The target was the HTH APSES-type domain of Bouquet formation protein 4 from Schizosaccharomyces pombe: EFPDGPATFVRLKCTNPESKVPHFLMRMAKDSSISATSMFRSAFPKATQEEEDLEMRWIRDNLNPIEDKRVAGLWVPPADALALAKDYSMTPFINALLEASSTPSTYATP

The starting nanobody, numbered sequentially along its chain, was: DVQLVESGGGLVQPGGSLRLSCAASGFTFSDYNMSWFRQAPGKEREFIGAISAGRGRTYYAVSEKGRFTISRDNSKNTLYLQMNSLRPEDTAVYYCAANRGPFLRLSASEWDYWGQGTLVTVSS

The predicted pose of the binder on its target:
């Protein structure tokens, strides 16, 4: 894997009003970067792969995604995650995720 | 009644430019995602790009990035498509479409309202 071992995550179970299925939001413990891929899938569970790819391309072109070879998916710094949260109607969940301690399994219940 | 009416199509030489307009009525324009599609003879409708409701984030098909610009004027209930560096392959009927939802959809079947189309012909 990586020299310092696997990446450590904080995750938060999310029940978004537009989603009928629970999803997990993910934050890296080290730098507080947040998985935009997880945010998108939670916000738009019926999106096709093509639609996801279009949004991920938008994020690469307009925001500041973080390169980390240890993990799959597209990760963004907290400021970008909060911007996406406004677009995805997820602001309370992202605030909770950013404020959570390094406890690996944190739940947010509305 | 919901209506979308495209205008601005016509005959243009290769390398030229056109601006298409889509006038909308019968719904709260700023609440809807808007898109442009086109259909060339013998082909299926093809997604060109879209602009989301609210803040108006723009999305473009990969093949059209850099030549086309989508914008909206919510005060005039109008969607625009600026097309530059036109090629004969851009010849098609251009349609605007609208939907209301939390995300942009690429399939034509996911769009609720459609205009009648405006013909763009790029010919030398």
């Amino acid at each position: 894997e990586f020299p310092d071992g696997p990446a450590t995550f904080v995750r938060l179970k999310c029940t978004n009003p537009e989603s009928k299925v629970p999803h997990f939001l993910m934050r890296m413990a080290k730098d507080s970067s947040i998985s935009a891929t997880s945010m998108f899938r939670s916000a738009f569970p019926k999106a096709t792969q093509e639609e996801e790819d279009l949004e991920m391309r938008w994020i690469r072109d307009n925001l500041n995604p973080i390169e980390d070879k240890r993990v799959a998916g597209l990760w963004v710094p907290p400021a970008d995650a909060l911007a996406l949260a406004k677009d995805y109607s997820m602001t309370p969940f992202i605030n909770a995720l950013l404020e959570a301690s390094s406890t690996p399994s944190t739940y947010a219940t509305p | 009644d919901v209506q979308l009416v495209e205008s601005g199509g016509g005959l243009v030489q290769p390398g030229g430019s056109l601006r298409l307009s889509c006038a909308a009525s019968g719904f709260t324009f700023s609440d809807y995602n808007m898109s442009w599609f086109r259909q060339a003879p013998g082909k299926e409708r093809e997604f060109i790009g879209a602009i989301s409701a609210g803040r108006g984030r723009t999305y473009y098909a990969v093949s059209e990035k850099g030549r086309f610009t989508i914008s909206r004027d919510n005060s005039k209930n109008t969607l625009y498509l600026q097309m530059n560096s036109l090629r004969p392959e851009d010849t098609a009927v251009y349609y605007c479409a609208a939907n209301r939802g939390p995300f942009l959809r690429l399939s034509a079947s996911e769009w609720d309202y459609w205009g009648q189309g405006t013909l763009v012909t790029v010919s030398s």

All structures and binding changes here came from a model's predictions of each variant's interface, and none was measured.

The first step, P102G in the nanobody's CDR3, was expected to leave binding about the same. Proline had rested against the target's F44, and glycine gave that up while the neighbouring binder residue F103 gained contact with target E55. The starting sequence remained the working design.

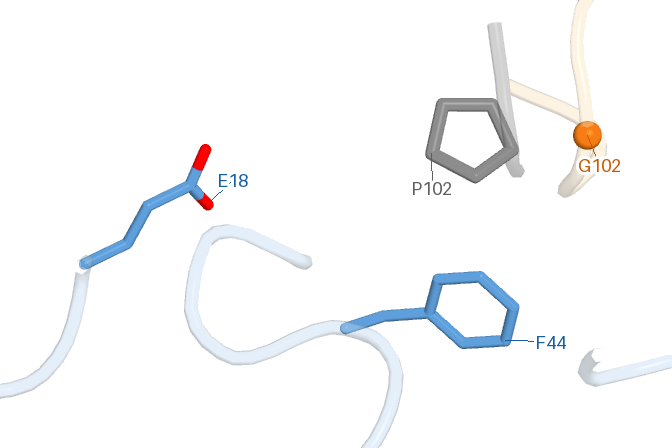
P102G near target E18 and F44, with the old side chain in gray, the new one in orange and target residues in blue. Here and below, any dashes link polar atoms that lie close in one sampled model; the text counts only contacts that most of the models share.

S52T in CDR2 was expected to help, and it entered the working design. Neither serine nor the slightly bulkier threonine made a lasting contact with the target, so the contacts did not explain the gain.

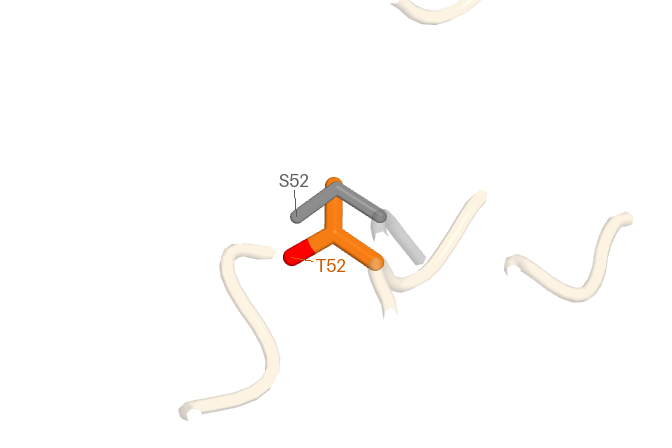
S52T, with no target residue close enough to draw.

For P102L+E110R in CDR3, the prediction was little change, and neither was kept. The nanobody sat differently, with leucine reaching beyond target F44 to A43 and Y88. Arginine, replacing an unengaged glutamate, lay against target F44 and formed a salt bridge with E51. Extra contacts did not guarantee a better design.

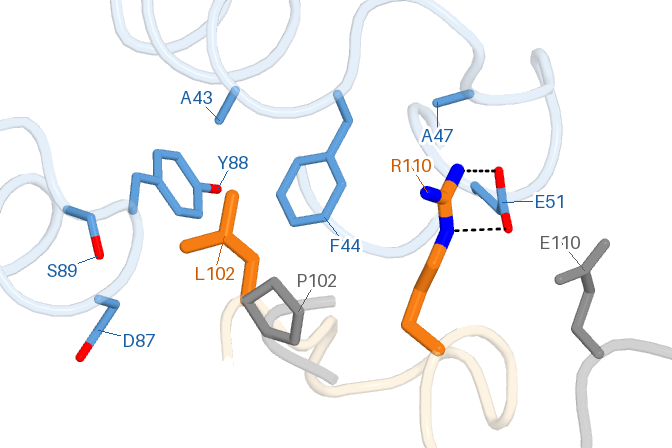
P102L+E110R among target residues including A43, F44, E51 and Y88.

R57N in CDR2 was expected to hurt badly. The arginine had formed salt bridges with the target's E55 and D87 while lying against W58. With short, neutral asparagine, the nanobody could not be placed reliably, suggesting that this version depended on those contacts.

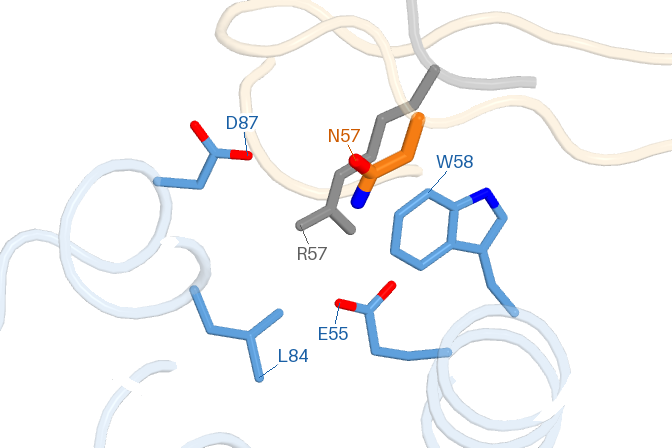
R57N beside target E55, W58, L84 and D87.

The next step, R105Y in CDR3, was predicted to hurt. Tyrosine touched target F44, A47 and E51, but could not reproduce arginine's salt bridge to E51. That charge pairing was probably worth more than the added packing, even with binder T58 and F103 picking up contacts elsewhere.

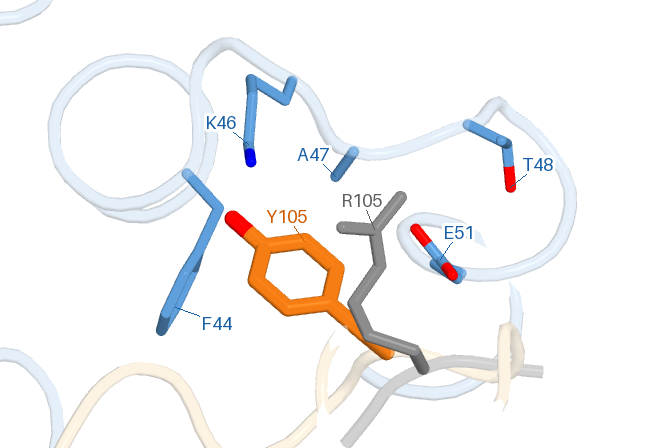
R105Y with target F44, K46, A47, T48 and E51.

Y59K in CDR2 was expected to hurt a great deal. Tyrosine had covered L54, E55 and W58 on a target helix and hydrogen-bonded to E55. Lysine still reached L54 and W58 and formed a salt bridge with E55, but binder R57 lost its own bridge to that glutamate. The new charge may simply have competed with an existing one, at the cost of an aromatic ring.

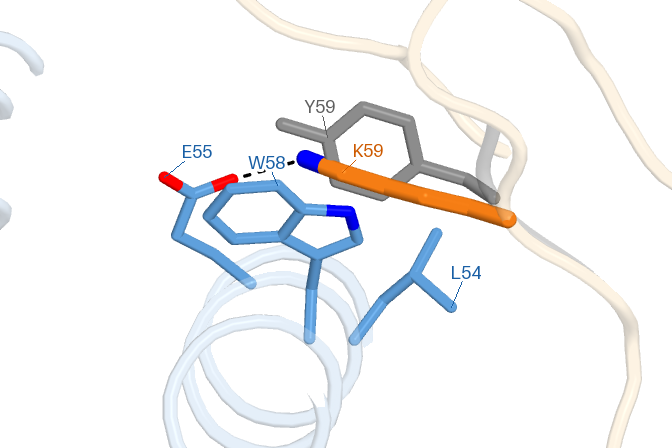
Y59K against target L54, E55 and W58.

With L104V in CDR3 came a mutation expected to help, and it joined the working design. Leucine had only grazed target E51, whereas valine settled against L54. The compact, branched side chain apparently suited this hydrophobic spot, although binder R57 lost some packing against target D87.

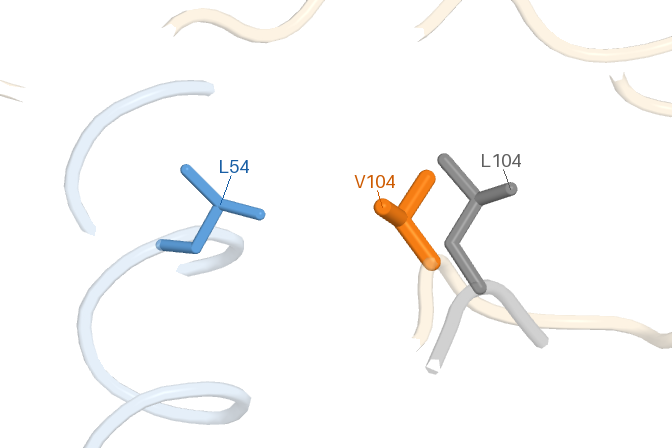
L104V next to target L54.

Together, R57N+P102I were expected to hurt severely. No reliable binding arrangement emerged, where previously arginine had engaged target E55, W58 and D87 and proline had met F44. This resembled R57N alone, making that mutation the likelier cause.

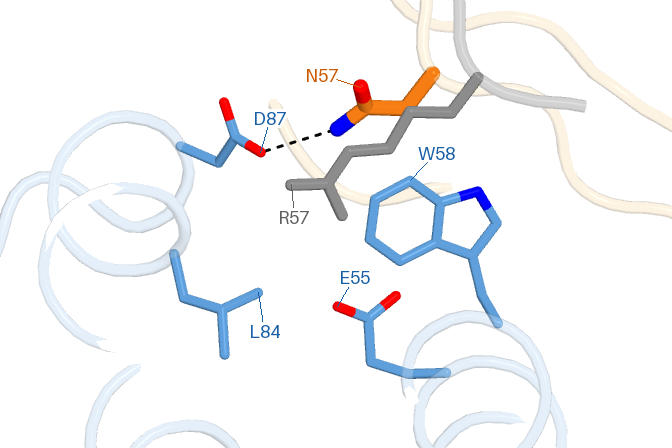
R57N, from R57N+P102I, with target E55, W58, L84 and D87.

D31S in CDR1 made no real difference to predicted binding and was left out. Neither residue held a contact with the target, which may be why removing the negative charge mattered so little.

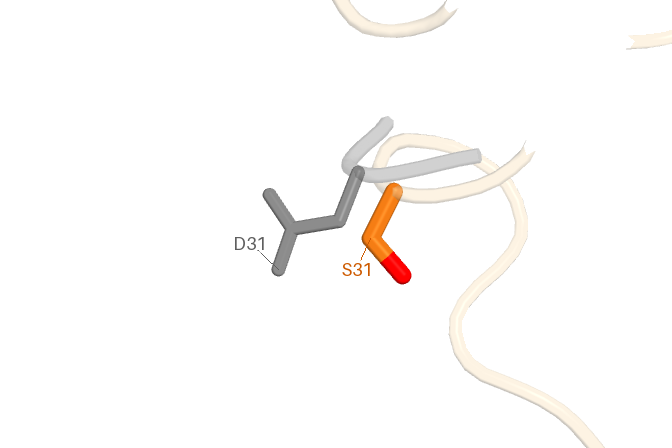
D31S, with no target residue near enough to show.

G54S+G101E was expected to help slightly, and both mutations were carried forward. Neither glycine had engaged the target. The CDR2 serine now brushed target D87 and binder R57 regained its packing there, while the CDR3 glutamate found no stable partner. The small gain could not be assigned to either mutation alone.

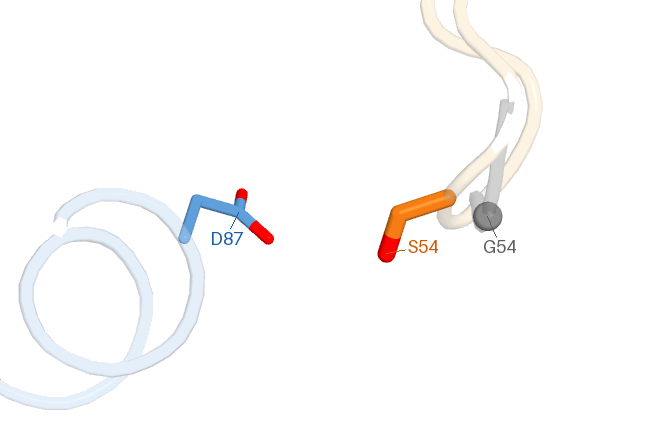
G54S beside target D87.

S54G+R57N came out roughly neutral in the prediction, leaving the working design unchanged. Glycine dropped the light touch on target D87. Asparagine lost arginine's salt bridges, but stayed against target W58 and hydrogen-bonded to D87. That bond may have compensated, though the contacts did not reveal why it formed in this background.

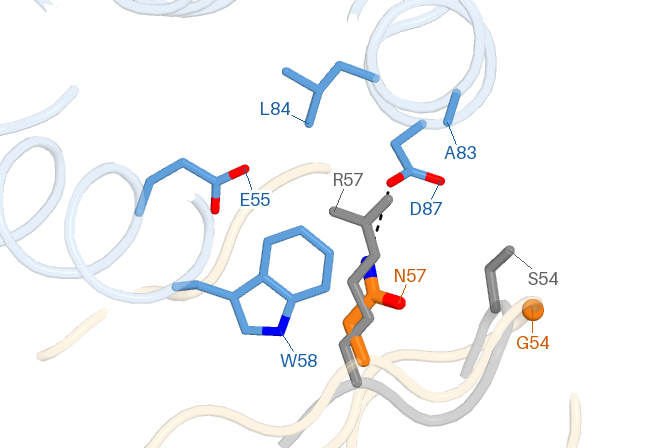
S54G+R57N with target E55, W58, A83, L84 and D87.

R57N+P102I, now applied to the working design containing S54 and E101, was expected to hurt. Isoleucine met target F44 as proline had, and binder K65 gained a salt bridge to target D61 while approaching the like-charged target R57. Asparagine retained only target W58. Unlike in the previous step, it had no bond to D87, a plausible reason for the different result.

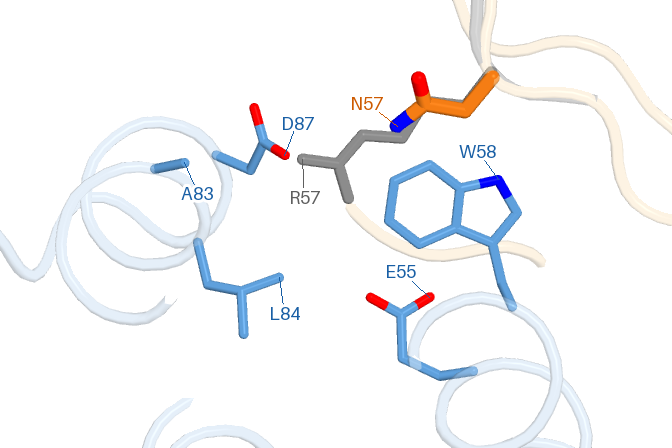
The R57N half of R57N+P102I, near target E55, W58, A83, L84 and D87.

P102S was expected to neither help nor hurt and was not adopted. Serine kept the contact with target F44, another hint that proline's rigid ring was dispensable here.

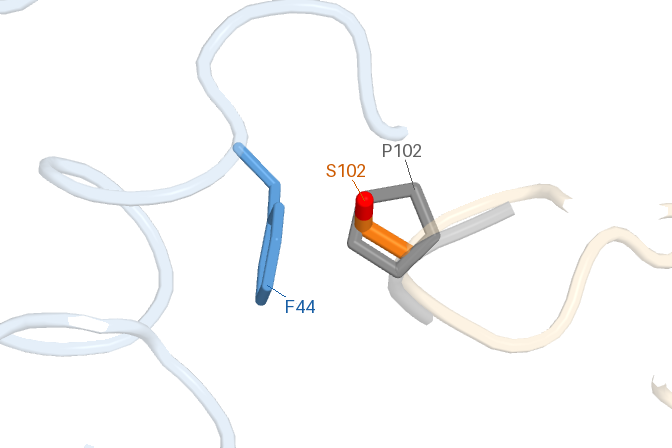
P102S next to target F44.

Predicted binding also held steady with R55L in CDR2, so the working design kept its arginine. Leucine traded a salt bridge with target D87 for a glancing contact. The bridge seemed expendable, perhaps because binder R57 already paired with the same aspartate.

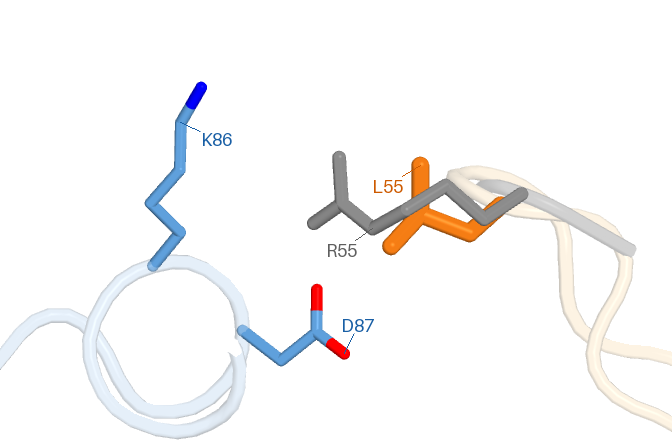
R55L near target K86 and D87.

R57F was expected to hurt greatly. Phenylalanine lay against target L54 and W58 but offered no polar group to E55 or D87. The nanobody shifted, its R55 moved over to target E55 and W58, and its Y59 lost the hydrogen bond to E55. Hydrophobic packing alone appeared unable to hold CDR2 in place.

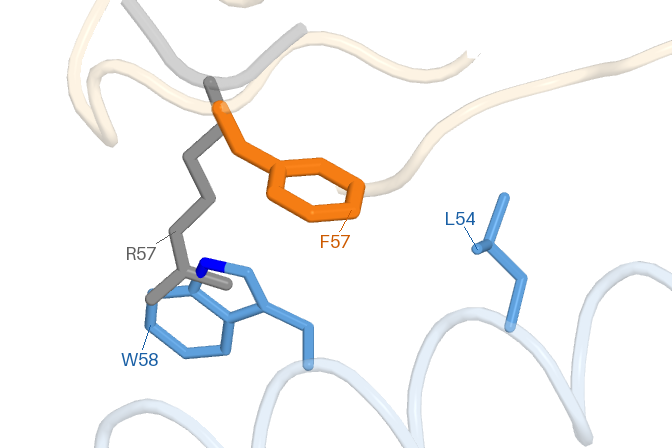
R57F with target L54 and W58, the old binder overlaid on the new pose.

The CDR2 pair R55K+Y59N was predicted to hurt badly. Lysine preserved the salt bridge to target D87, but asparagine reached only L54, abandoning tyrosine's contacts with E55 and W58. Binder R57 also lost its hold on target D87. Given the earlier Y59K and R55L results, the missing tyrosine was the stronger suspect.

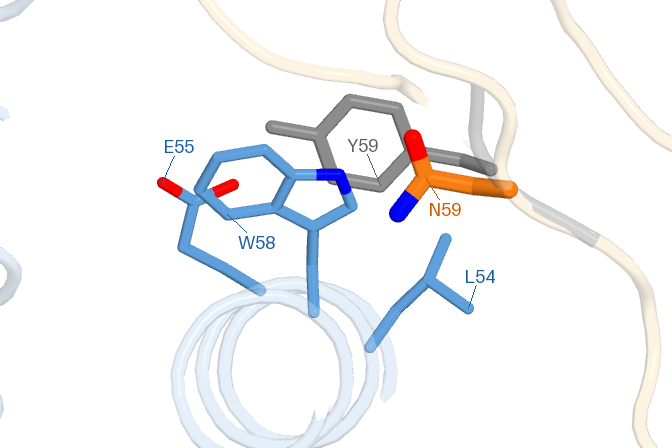
Y59N facing target L54, E55 and W58.

R57W+V104F, too, was expected to hurt a great deal. Tryptophan spread across target W58, A83, L84 and D87 without arginine's salt bridges, and binder R55 lost its bridge to D87 as well. Phenylalanine met target L54 as valine had. Unpaired acidic groups may have been the problem, though added bulk at either position could have contributed.

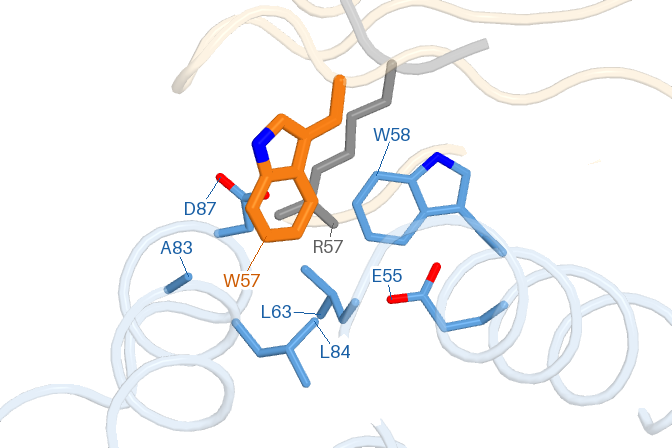
R57W among target residues including E55, W58, A83, L84 and D87.

In CDR3, F103P+S107L was expected to hurt. Proline kept target F40 and F44 but lacked phenylalanine's reach to A47 and E51, and binder L106 came away from target L54. Position 107 only skimmed target E51 before and after, so the lost aromatic ring seemed the likelier explanation.

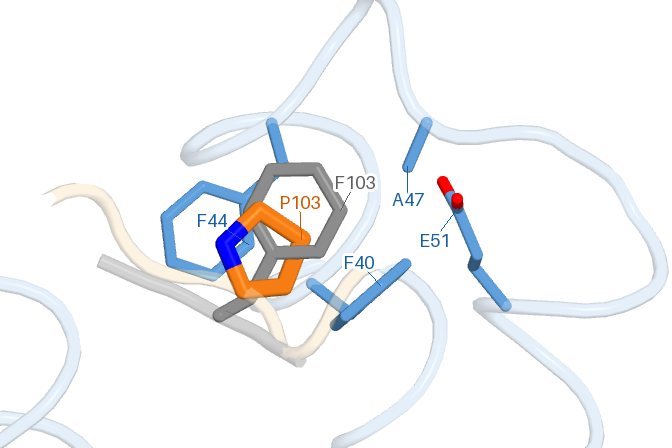
F103P with target F40, F44, A47 and E51.

P102L+R105Y was predicted to hurt sharply. Leucine stayed on target F44, while tyrosine touched K46, A47 and E51 without the salt bridge to E51. Binder E110 gained a bridge to target K46, but framework residues F47 and V62 lost their contacts with target L54 and R57. The result echoed R105Y alone, though this step did not isolate why the loss was larger.

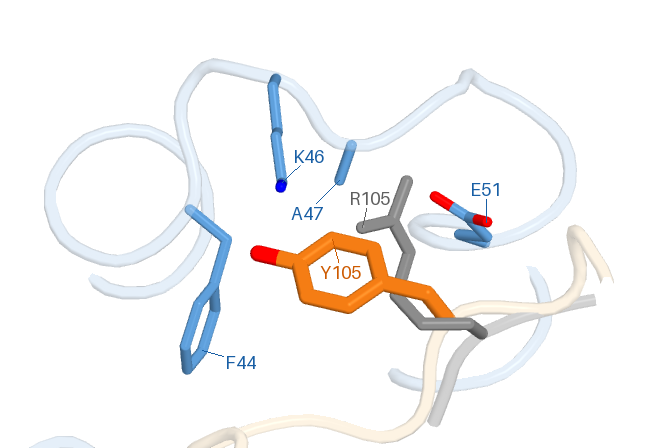
R105Y beside target F44, K46, A47 and E51.

The best design overall carried S52T+G54S+G101E+L104V, had a confidently modelled interface and was predicted to bind far better than the start: DVQLVESGGGLVQPGGSLRLSCAASGFTFSDYNMSWFRQAPGKEREFIGAITASRGRTYYAVSEKGRFTISRDNSKNTLYLQMNSLRPEDTAVYYCAANREPFVRLSASEWDYWGQGTLVTVSS

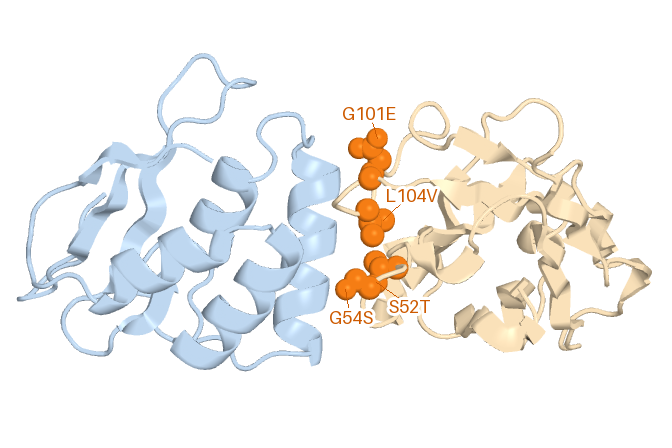
The whole final complex, with the target in pale blue, the binder in pale orange and side chains that differ from the start as orange spheres.

Against this target, the predictions favored a binder that paired with the acidic E51, E55 and D87 while covering the hydrophobic F40, F44, L54 and W58. In CDR2, that meant arginine at 57 to span target E55 and D87, and tyrosine at 59 to combine helix packing with a hydrogen bond. Threonine at 52 was also preferred, as, slightly, was the binder pair S54 and E101. In CDR3, the predictions favored aromatic F103, compact V104 and positively charged R105, alongside L106, which lay against target E50, E51 and L54 but was never varied.

Binder positions 31, 55 and 102 tolerated the single mutations tried. The predictions argued against aromatic residues at 57, lysine or asparagine at 59, tyrosine at 105 and probably proline at 103. Asparagine at 57 was risky, holding level only in the variant where it hydrogen-bonded to target D87. Around the target's acidic residues, extra packing was generally a poor trade for a well-placed polar partner.